User: What surface does this antibody Fv cover on its target, a bacterial VapC family toxin from a type II toxin-antitoxin system?

Target: MILTPDASVLLKWILPGDDEQDTDAALALRDEAVAGILDLVVPQLWIYEVGNTLARRFPDDAEALLASLADFGLAEARLDSNWRRRAVSLSVTYEVAFYDAAYHAVALGLGGVFVTADERYVRRASRAGSISSLRLWRTR

Starting design: VH: QVQLVQSGAEVKKPGASVKVSCKAFGYTFTSYYIHWVRQAPGQGLEWVGWIYIKKGNTRYAQKFQGRVTMTRDTSISTAYMELSRLRSDDTAVYYCARSPPTVARGYLDYWGQGTMVTVSS VL: DIQMTQSPSSVSASVGDRVTIACQASQSVFNLLNWYQQRPGKAPQLLIYKVSSLQSGVPSRFSGSGSGTDFTLTINSLQPEDFATYYCQQPAYGTATFGGGTKLEIK

Folding the sequences together gives this model.
Amino acid sequence: MILTPDASVLLKWILPGDDEQDTDAALALRDEAVAGILDLVVPQLWIYEVGNTLARRFPDDAEALLASLADFGLAEARLDSNWRRRAVSLSVTYEVAFYDAAYHAVALGLGGVFVTADERYVRRASRAGSISSLRLWRTR
Amino acid sequence: QVQLVQSGAEVKKPGASVKVSCKAFGYTFTSYYIHWVRQAPGQGLEWVGWIYIKKGNTRYAQKFQGRVTMTRDTSISTAYMELSRLRSDDTAVYYCARSPPTVARGYLDYWGQGTMVTVSS
Amino acid sequence: DIQMTQSPSSVSASVGDRVTIACQASQSVFNLLNWYQQRPGKAPQLLIYKVSSLQSGVPSRFSGSGSGTDFTLTINSLQPEDFATYYCQQPAYGTATFGGGTKLEIK
Repeated sequence: MILTPDASVLLKWILPGDDEQDTDAALALRDEAVAGILDLVVPQLWIYEVGNTLARRFPDDAEALLASLADFGLAEARLDSNWRRRAVSLSVTYEVAFYDAAYHAVALGLGGVFVTADERYVRRASRAGSISSLRLWRTR
Repeated sequence: QVQLVQSGAEVKKPGASVKVSCKAFGYTFTSYYIHWVRQAPGQGLEWVGWIYIKKGNTRYAQKFQGRVTMTRDTSISTAYMELSRLRSDDTAVYYCARSPPTVARGYLDYWGQGTMVTVSS
Repeated sequence: DIQMTQSPSSVSASVGDRVTIACQASQSVFNLLNWYQQRPGKAPQLLIYKVSSLQSGVPSRFSGSGSGTDFTLTINSLQPEDFATYYCQQPAYGTATFGGGTKLEIK
């Protein structure tokens, strides 16, 4: 099963929990991926988004934290013309931020599921399919 | 220093089973995967499967499904591979190898010395 | 099932030469491709993981590149100890499929 977690999910694997409910769900998802139940695939831009957040919020620890996520070995999808069309279409059709649509577009292109802690994105774009909120995610 | 030490060579008849052991040293055994990879004489590498030591869950190559069982004993830091209903084309060197507990769990950073299993009538 | 195809199956080269070995996957393995070296009579050793990351202790004359389905191992300025068999391997879909190997022989 292919899953595409966004930066909101990935950050919960390495940071102190500022949302304990979502942190527990993110850690369960990580454990399932480590156990080989899930295959995780993200757009290449994931590291820039996570790196920006870490550098701004945790400047003393940012390099070590980013290295920890990079060592996790996330598969990175190529951001080709098909991905570009899907990402733009999602962003325009559902009036969602392009950076979030980038992850959703990866999941759509691979027949996977985009998982995010951003409940507003889920509400706006659920009709496109291939999406779940982090809190509601259950591995089948 | 990380080390994987395997049990000695085995000679078996067709239809028998073999159980190869792999003892781990120099790292936290429960935090890693153990893969089994075989190599028939003069041939390439063939993945048999993995076990995630912490949970004991497994994945096997389709070719071996139903004939292979991978287990571990965490009290002695040892992984096992048992292959049943042996055939002559199961003759190979069997390696254990470690991979880190990441989502890209198949890079095999340390290997055992190999165990020769010979299946002949 | 993902098929991994290496080319060439063997290559002859001299010390100091540059050698390139190709690996092709039957479907995308993303940025997840590993390379191993196996000297005669020895266990394989990891050289490169995640396409281009060198394992500790591996000389900088080894490099990897590629993405998706097409990958390359390059050895610059061959040394006597580099004459071995090389395997690519994908871990992307919860499995670990190897290529058929490329035997590098001294000319």

Model: It covers two neighbouring stretches of the target, A33 to V41 and F72 to E76, each running from a helix end into a loop. The heavy chain meets the helix ends and exposed backbone, while the light chain lies around target V41, A75 and L110. All structures and binding outcomes here come from computation, not measurement. Numbering is sequential along each chain rather than by an antibody scheme.

User: If we swap in heavy-chain T102G+R105P, does the binder hold on any differently?

Model: Yes, it is predicted to hold far less well. In the starting CDR-H3 loop, T102 rests on target F72, while R105 touches target G36 and forms a salt bridge with D39. The candidate has no reliable pose. Glycine loosens a backbone and proline restricts it, so the loop's shape may suffer.

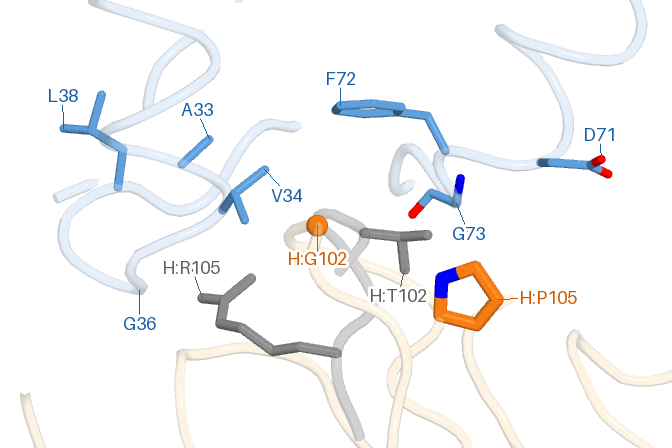
Heavy-chain T102G+R105P overlaid on the earlier pose near target G36 and F72, with old side chains gray, new ones orange and target residues blue. Only one of the repeated predictions is pictured each time, with dashes for its possible hydrogen bonds; the discussion ignores those that don't recur across predictions.

User: What does heavy-chain T102W+R105Y do to affinity?

Model: It sharply reduces predicted affinity. Two large aromatics replace the side chains that meet target F72, G36 and D39, and the binder cannot be placed with confidence. Crowding is one possible reason.

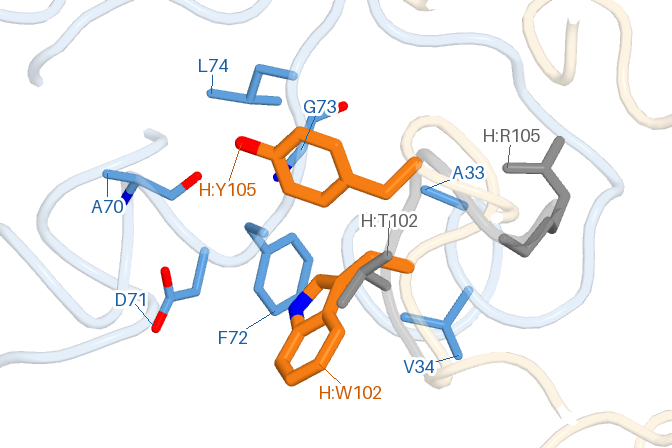
Heavy-chain T102W+R105Y overlaid on the earlier pose near target V34 and F72.

User: Summarise the binding consequence of heavy-chain Y33I + light-chain L32Y.

Model: Predicted binding is greatly reduced. Heavy-chain Y33 lies against target V34 and hydrogen-bonds to its backbone, a bond isoleucine's side chain cannot make. Light-chain L32 sits on target A75, where tyrosine may be too large. No dependable pose emerges, and either change could be responsible.

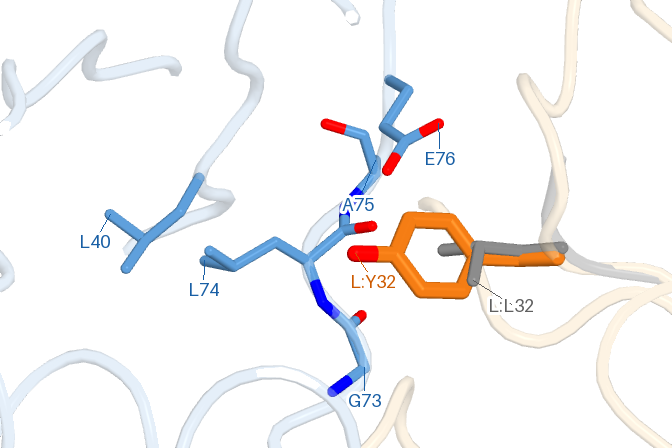
Light-chain L32Y overlaid on the earlier pose near target L74, A75 and E76.

User: True or false: heavy-chain V103T+R105N would boost affinity.

Model: False; predicted affinity falls steeply. Heavy-chain V103 nestles among target A33, L40, F72, G73 and L74. Threonine has a similar shape but brings a hydroxyl into these largely nonpolar surroundings, which may be costly. The arginine that pairs with target D39 also goes, and the unresolved binding mode cannot separate the effects.

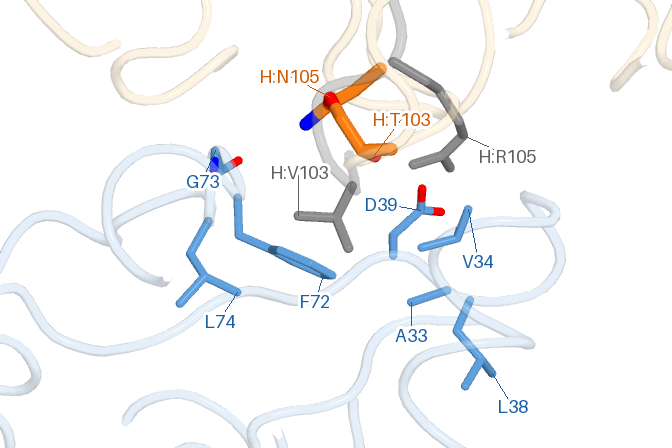
Heavy-chain V103T+R105N overlaid on the earlier pose near target A33, D39 and F72.

User: Would light-chain F30N+A92K be a stronger or a weaker candidate?

Model: Far weaker, by prediction, with no settled pose. F30 in CDR-L1 covers target V41, A75, E76 and L110, a patch that small, polar asparagine probably cannot fill. A92 in CDR-L3 has no steady contact to lose, though lysine could bring its own penalty.

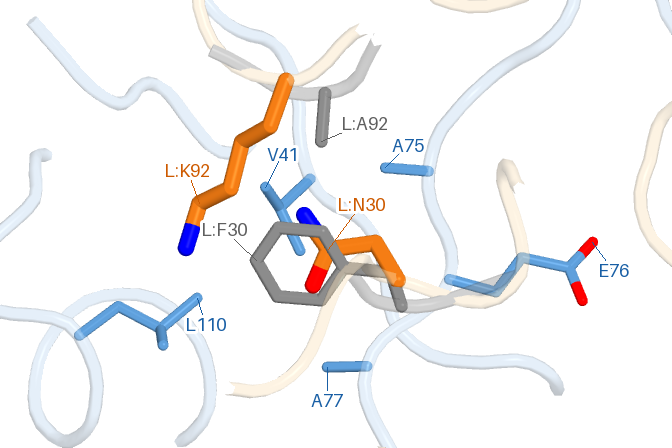
Light-chain F30N+A92K overlaid on the earlier pose near target V41, A75 and L110.

User: Does heavy-chain T102Y+R105L alter the binder's hold?

Model: Yes, the modelled hold is much poorer, and the placement is uncertain. Tyrosine adds bulk beside target F72, and leucine cannot pair with target D39. Every candidate so far that alters both positions fares badly, without showing which matters more.

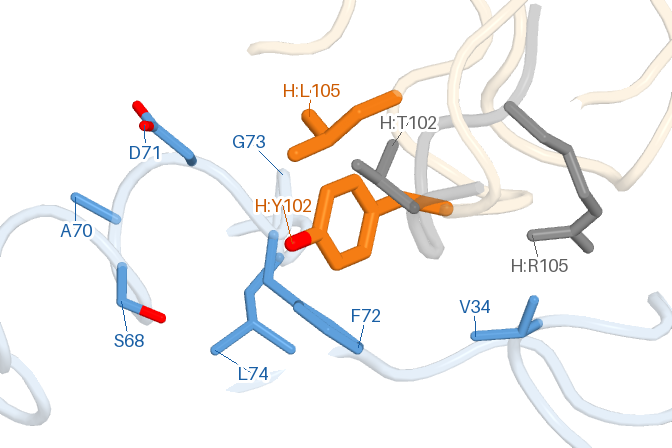
Heavy-chain T102Y+R105L overlaid on the earlier pose near target D71, F72 and G73.

User: How does heavy-chain R105N+G106R affect affinity?

Model: It greatly raises predicted affinity, and this becomes the working design. Heavy-chain position 105 trades its contacts with target G36 and D39 for a backbone-to-backbone hydrogen bond with G73. Heavy-chain R106 bonds to the backbone of target A33, where glycine has no steady contact. Heavy-chain V103 gains target W13, while it and light-chain K50 stop touching G73.

The loop seems to settle differently, and the salt bridge proves dispensable here. Since R105N also appears in V103T+R105N, its partner change evidently matters.

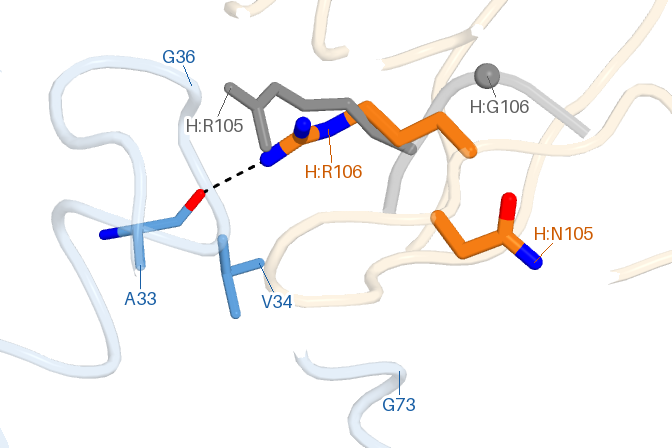
Heavy-chain R105N+G106R near target A33 and G73, with the old binder overlaid on the new pose.

User: Sum up the effect of heavy-chain Y52H+P101R.

Model: Computed binding is much reduced. In the working design, Y52 in CDR-H2 lies on target V34 and A35, and heavy-chain P101 only grazes V34. The candidate yields no trustworthy pose. Proline may brace CDR-H3, but this pair alone cannot establish that.

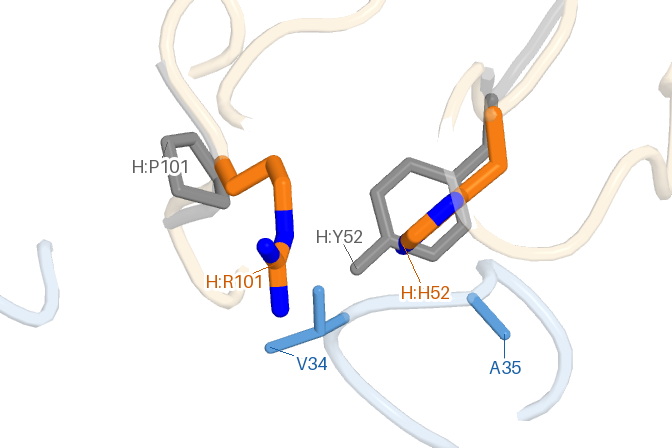
Heavy-chain Y52H+P101R beside target V34 and A35.

User: True or false: light-chain P91S+A92M would raise affinity.

Model: True, predicted affinity rises, and both changes are carried forward. Neither original residue contacts the target steadily, nor does the new serine, but the longer, flexible methionine reaches target D39. Heavy-chain A104 also gains target L74, and light-chain S67 gains target R78. The added packing may explain the gain, although serine could contribute through loop shape.

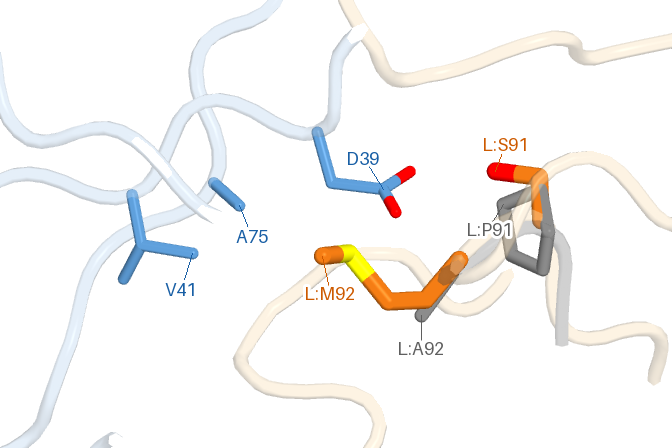
Light-chain P91S+A92M near target D39, V41 and A75.

User: Is heavy-chain V103I+R106T stronger or weaker?

Model: It is expected to be far weaker, and it has no convincing placement. Isoleucine may overfill the space that heavy-chain V103 occupies among target W13, A33, L40, F72 and L74. Threonine is probably too short to reproduce arginine's bond to the target A33 backbone.

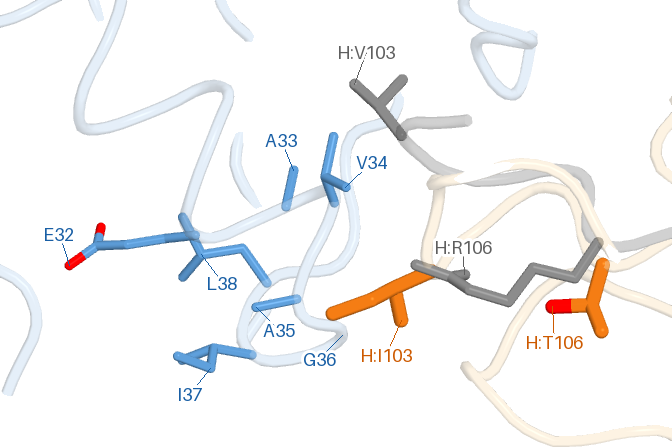
Heavy-chain V103I+R106T overlaid on the earlier pose near target A33, V34 and G36.

User: With heavy-chain Y33R + light-chain Y93R, is the hold any different?

Model: Not really; predicted binding is about the same, so the working design stays. Heavy-chain R33 keeps the bond to target V34's backbone but loses the one to G36. Light-chain R93 turns a glancing contact with target D39 into packing, a backbone hydrogen bond and a salt bridge. The heavy chain also adds contacts with target A35 and G73. The contacts do not explain why all this brings no gain.

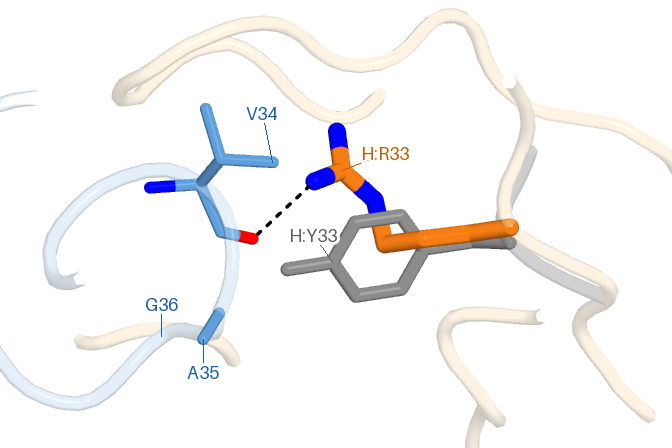
Heavy-chain Y33R beside target V34, A35 and G36.

User: What happens to affinity with heavy-chain T102Y + light-chain Y93G?

Model: Computed affinity drops a long way. Heavy-chain Y102 still touches target F72, and light-chain G93 makes a backbone hydrogen bond to target D39. Elsewhere, heavy-chain Y33 loses its bond to target G36, heavy-chain Y52 leaves target A35, and light-chain S67 leaves target R78. A bulkier CDR-H3 or a looser CDR-L3 might shift the binder.

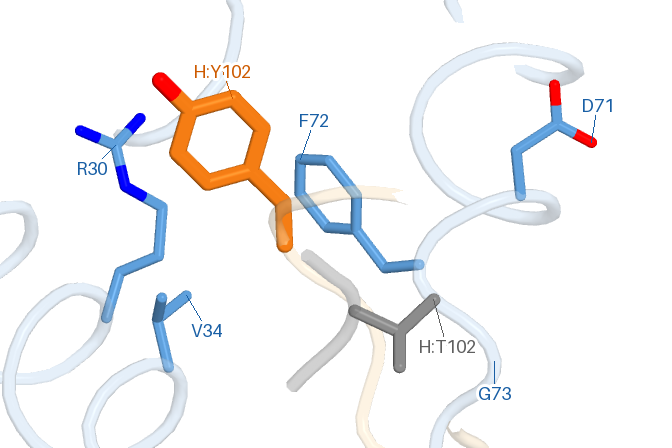
Heavy-chain T102Y near target R30, D71 and F72.

User: Give the binding consequence of heavy-chain R106W + light-chain Y93N.

Model: Much weaker binding is predicted, with no clear pose. Light-chain Y93 only brushes target D39, whereas heavy-chain R106 bonds to target A33's backbone. Rigid tryptophan may be a poor substitute for that flexible hydrogen-bond donor, though its effect is not isolated.

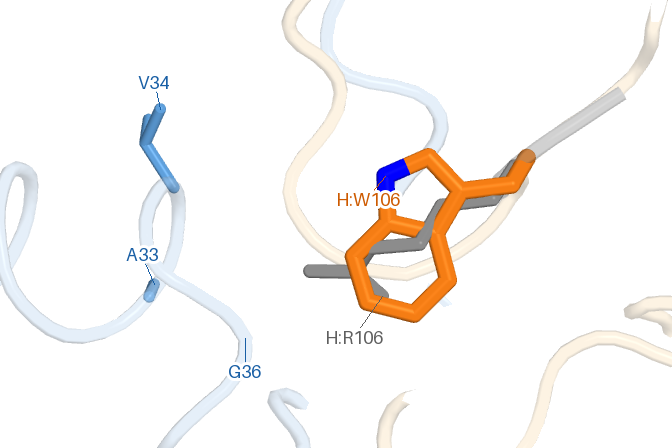
Heavy-chain R106W beside target A33, V34 and G36.

User: True or false: heavy-chain Y52H + light-chain L32V would increase affinity.

Model: True, modelled affinity goes up, and this becomes the working design. Heavy-chain H52 keeps target V34 but releases A35, and light-chain V32 still meets target A75. Heavy-chain Y33, T102 and A104 gain packing against target V34, G73 and A75 respectively. Heavy-chain Y33's bond to target G36 goes, as do the contacts of heavy-chain A104 with target L74 and light-chain S67 with target R78.

Smaller side chains may let their neighbours seat better. Histidine's acceptance here also points to P101R as the likelier problem in heavy-chain Y52H+P101R.

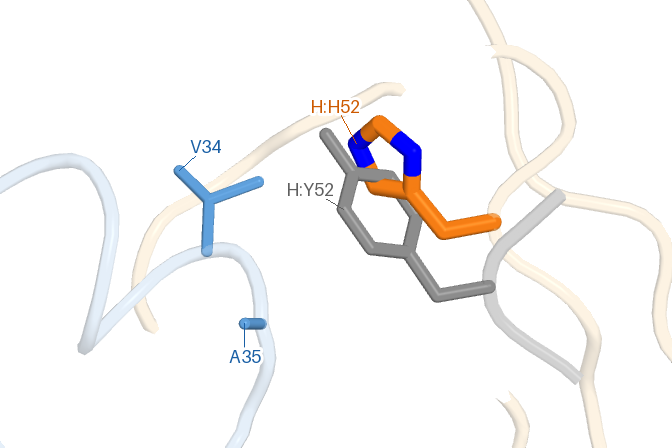
Heavy-chain Y52H beside target V34 and A35.

User: Would heavy-chain W50D + light-chain M92Y bind more strongly or more weakly?

Model: Far more weakly, the prediction says. Heavy-chain W50 spreads its ring over target A35 and G36, while aspartate makes no lasting contact. Light-chain Y92 retains methionine's contacts with target D39 and A75, touches L40 and bonds to its backbone. Light-chain K50 gains a bond to target L74's backbone too. However, heavy-chain N105 loses its bond to target G73, and light-chain F30 loses target A75. Removing the tryptophan plausibly outweighs the gains, though tyrosine may share the blame.

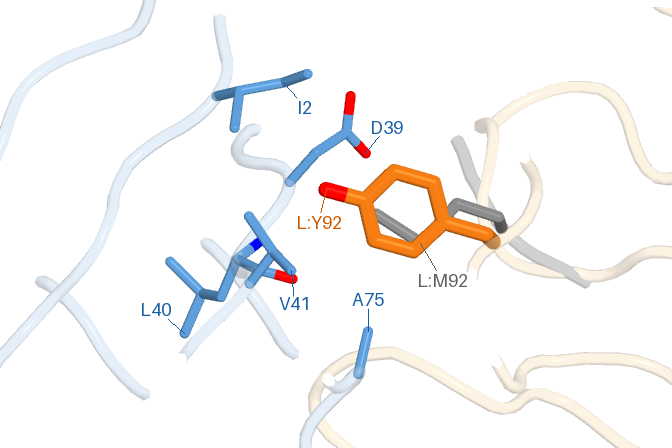
Light-chain M92Y near target D39, L40 and A75.

User: Does swapping in light-chain F30Y+Y93F affect the hold?

Model: Yes, the predicted hold weakens. Light-chain Y30 covers the same target residues as phenylalanine: V41, A75, E76, A77 and L110. Light-chain F93 sits more fully against target I2 and D39, but neighbouring M92 loses its D39 contact. That loss, or a hydroxyl on a mostly nonpolar patch, could account for the decline.

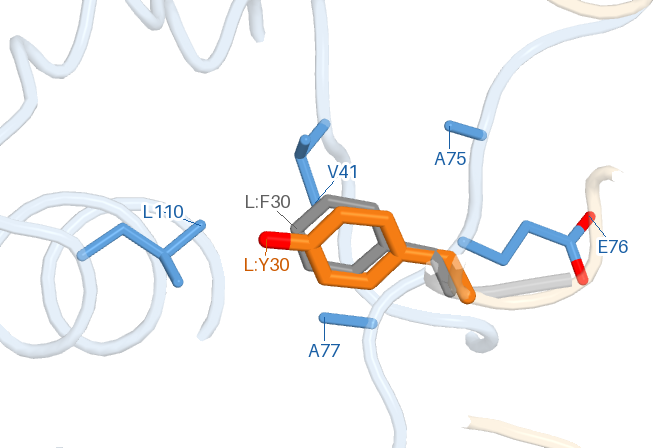
Light-chain F30Y beside target V41, A75, E76, A77 and L110.

User: Which design comes out best overall?

Model: The one carrying heavy-chain Y52H+R105N+G106R and light-chain L32V+P91S+A92M. It is predicted to bind far better than the start, with a confidently modelled interface.

Its sequence is: VH: QVQLVQSGAEVKKPGASVKVSCKAFGYTFTSYYIHWVRQAPGQGLEWVGWIHIKKGNTRYAQKFQGRVTMTRDTSISTAYMELSRLRSDDTAVYYCARSPPTVANRYLDYWGQGTMVTVSS VL: DIQMTQSPSSVSASVGDRVTIACQASQSVFNVLNWYQQRPGKAPQLLIYKVSSLQSGVPSRFSGSGSGTDFTLTINSLQPEDFATYYCQQSMYGTATFGGGTKLEIK

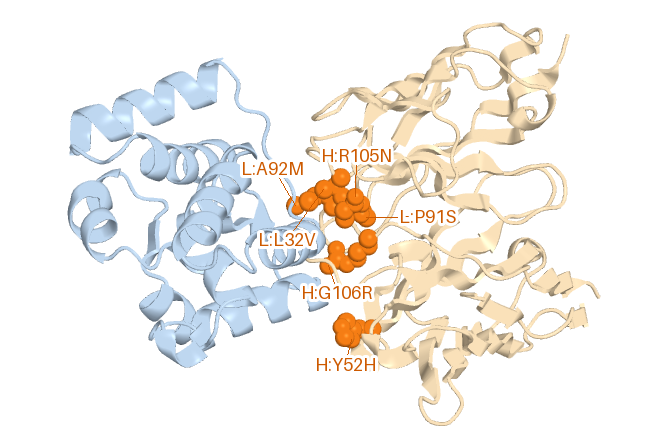
The whole final complex, with the target pale blue, the binder pale orange and side chains that differ from the start as orange spheres.

User: What does this target want from a binder?

Model: The predictions favor hydrogen bonds to its exposed backbone, combined with closely fitted nonpolar packing. Heavy-chain Y33, R59 and R106 bond to the backbone of target V34, G36 and A33 respectively, and light-chain N31 to that of E76. Heavy-chain V103 and N105 use their own backbones to bond with target F72 and G73, so CDR-H3 shape probably matters.

For packing, they favor a compact valine at heavy-chain 103, broad aromatics at heavy-chain 50 and light-chain 30, and a flexible methionine at light-chain 92. Modest sizes suit heavy-chain 52 and 102 and light-chain 32.

Because the changes come in pairs, these preferences are inferences. The predictions argue against aromatics or glycine at heavy-chain 102, extra polarity or bulk at heavy-chain 103, polar groups at light-chain 30, and replacing heavy-chain W50, P101 or R106. A salt bridge to target D39 appears neither necessary nor enough to improve predicted binding.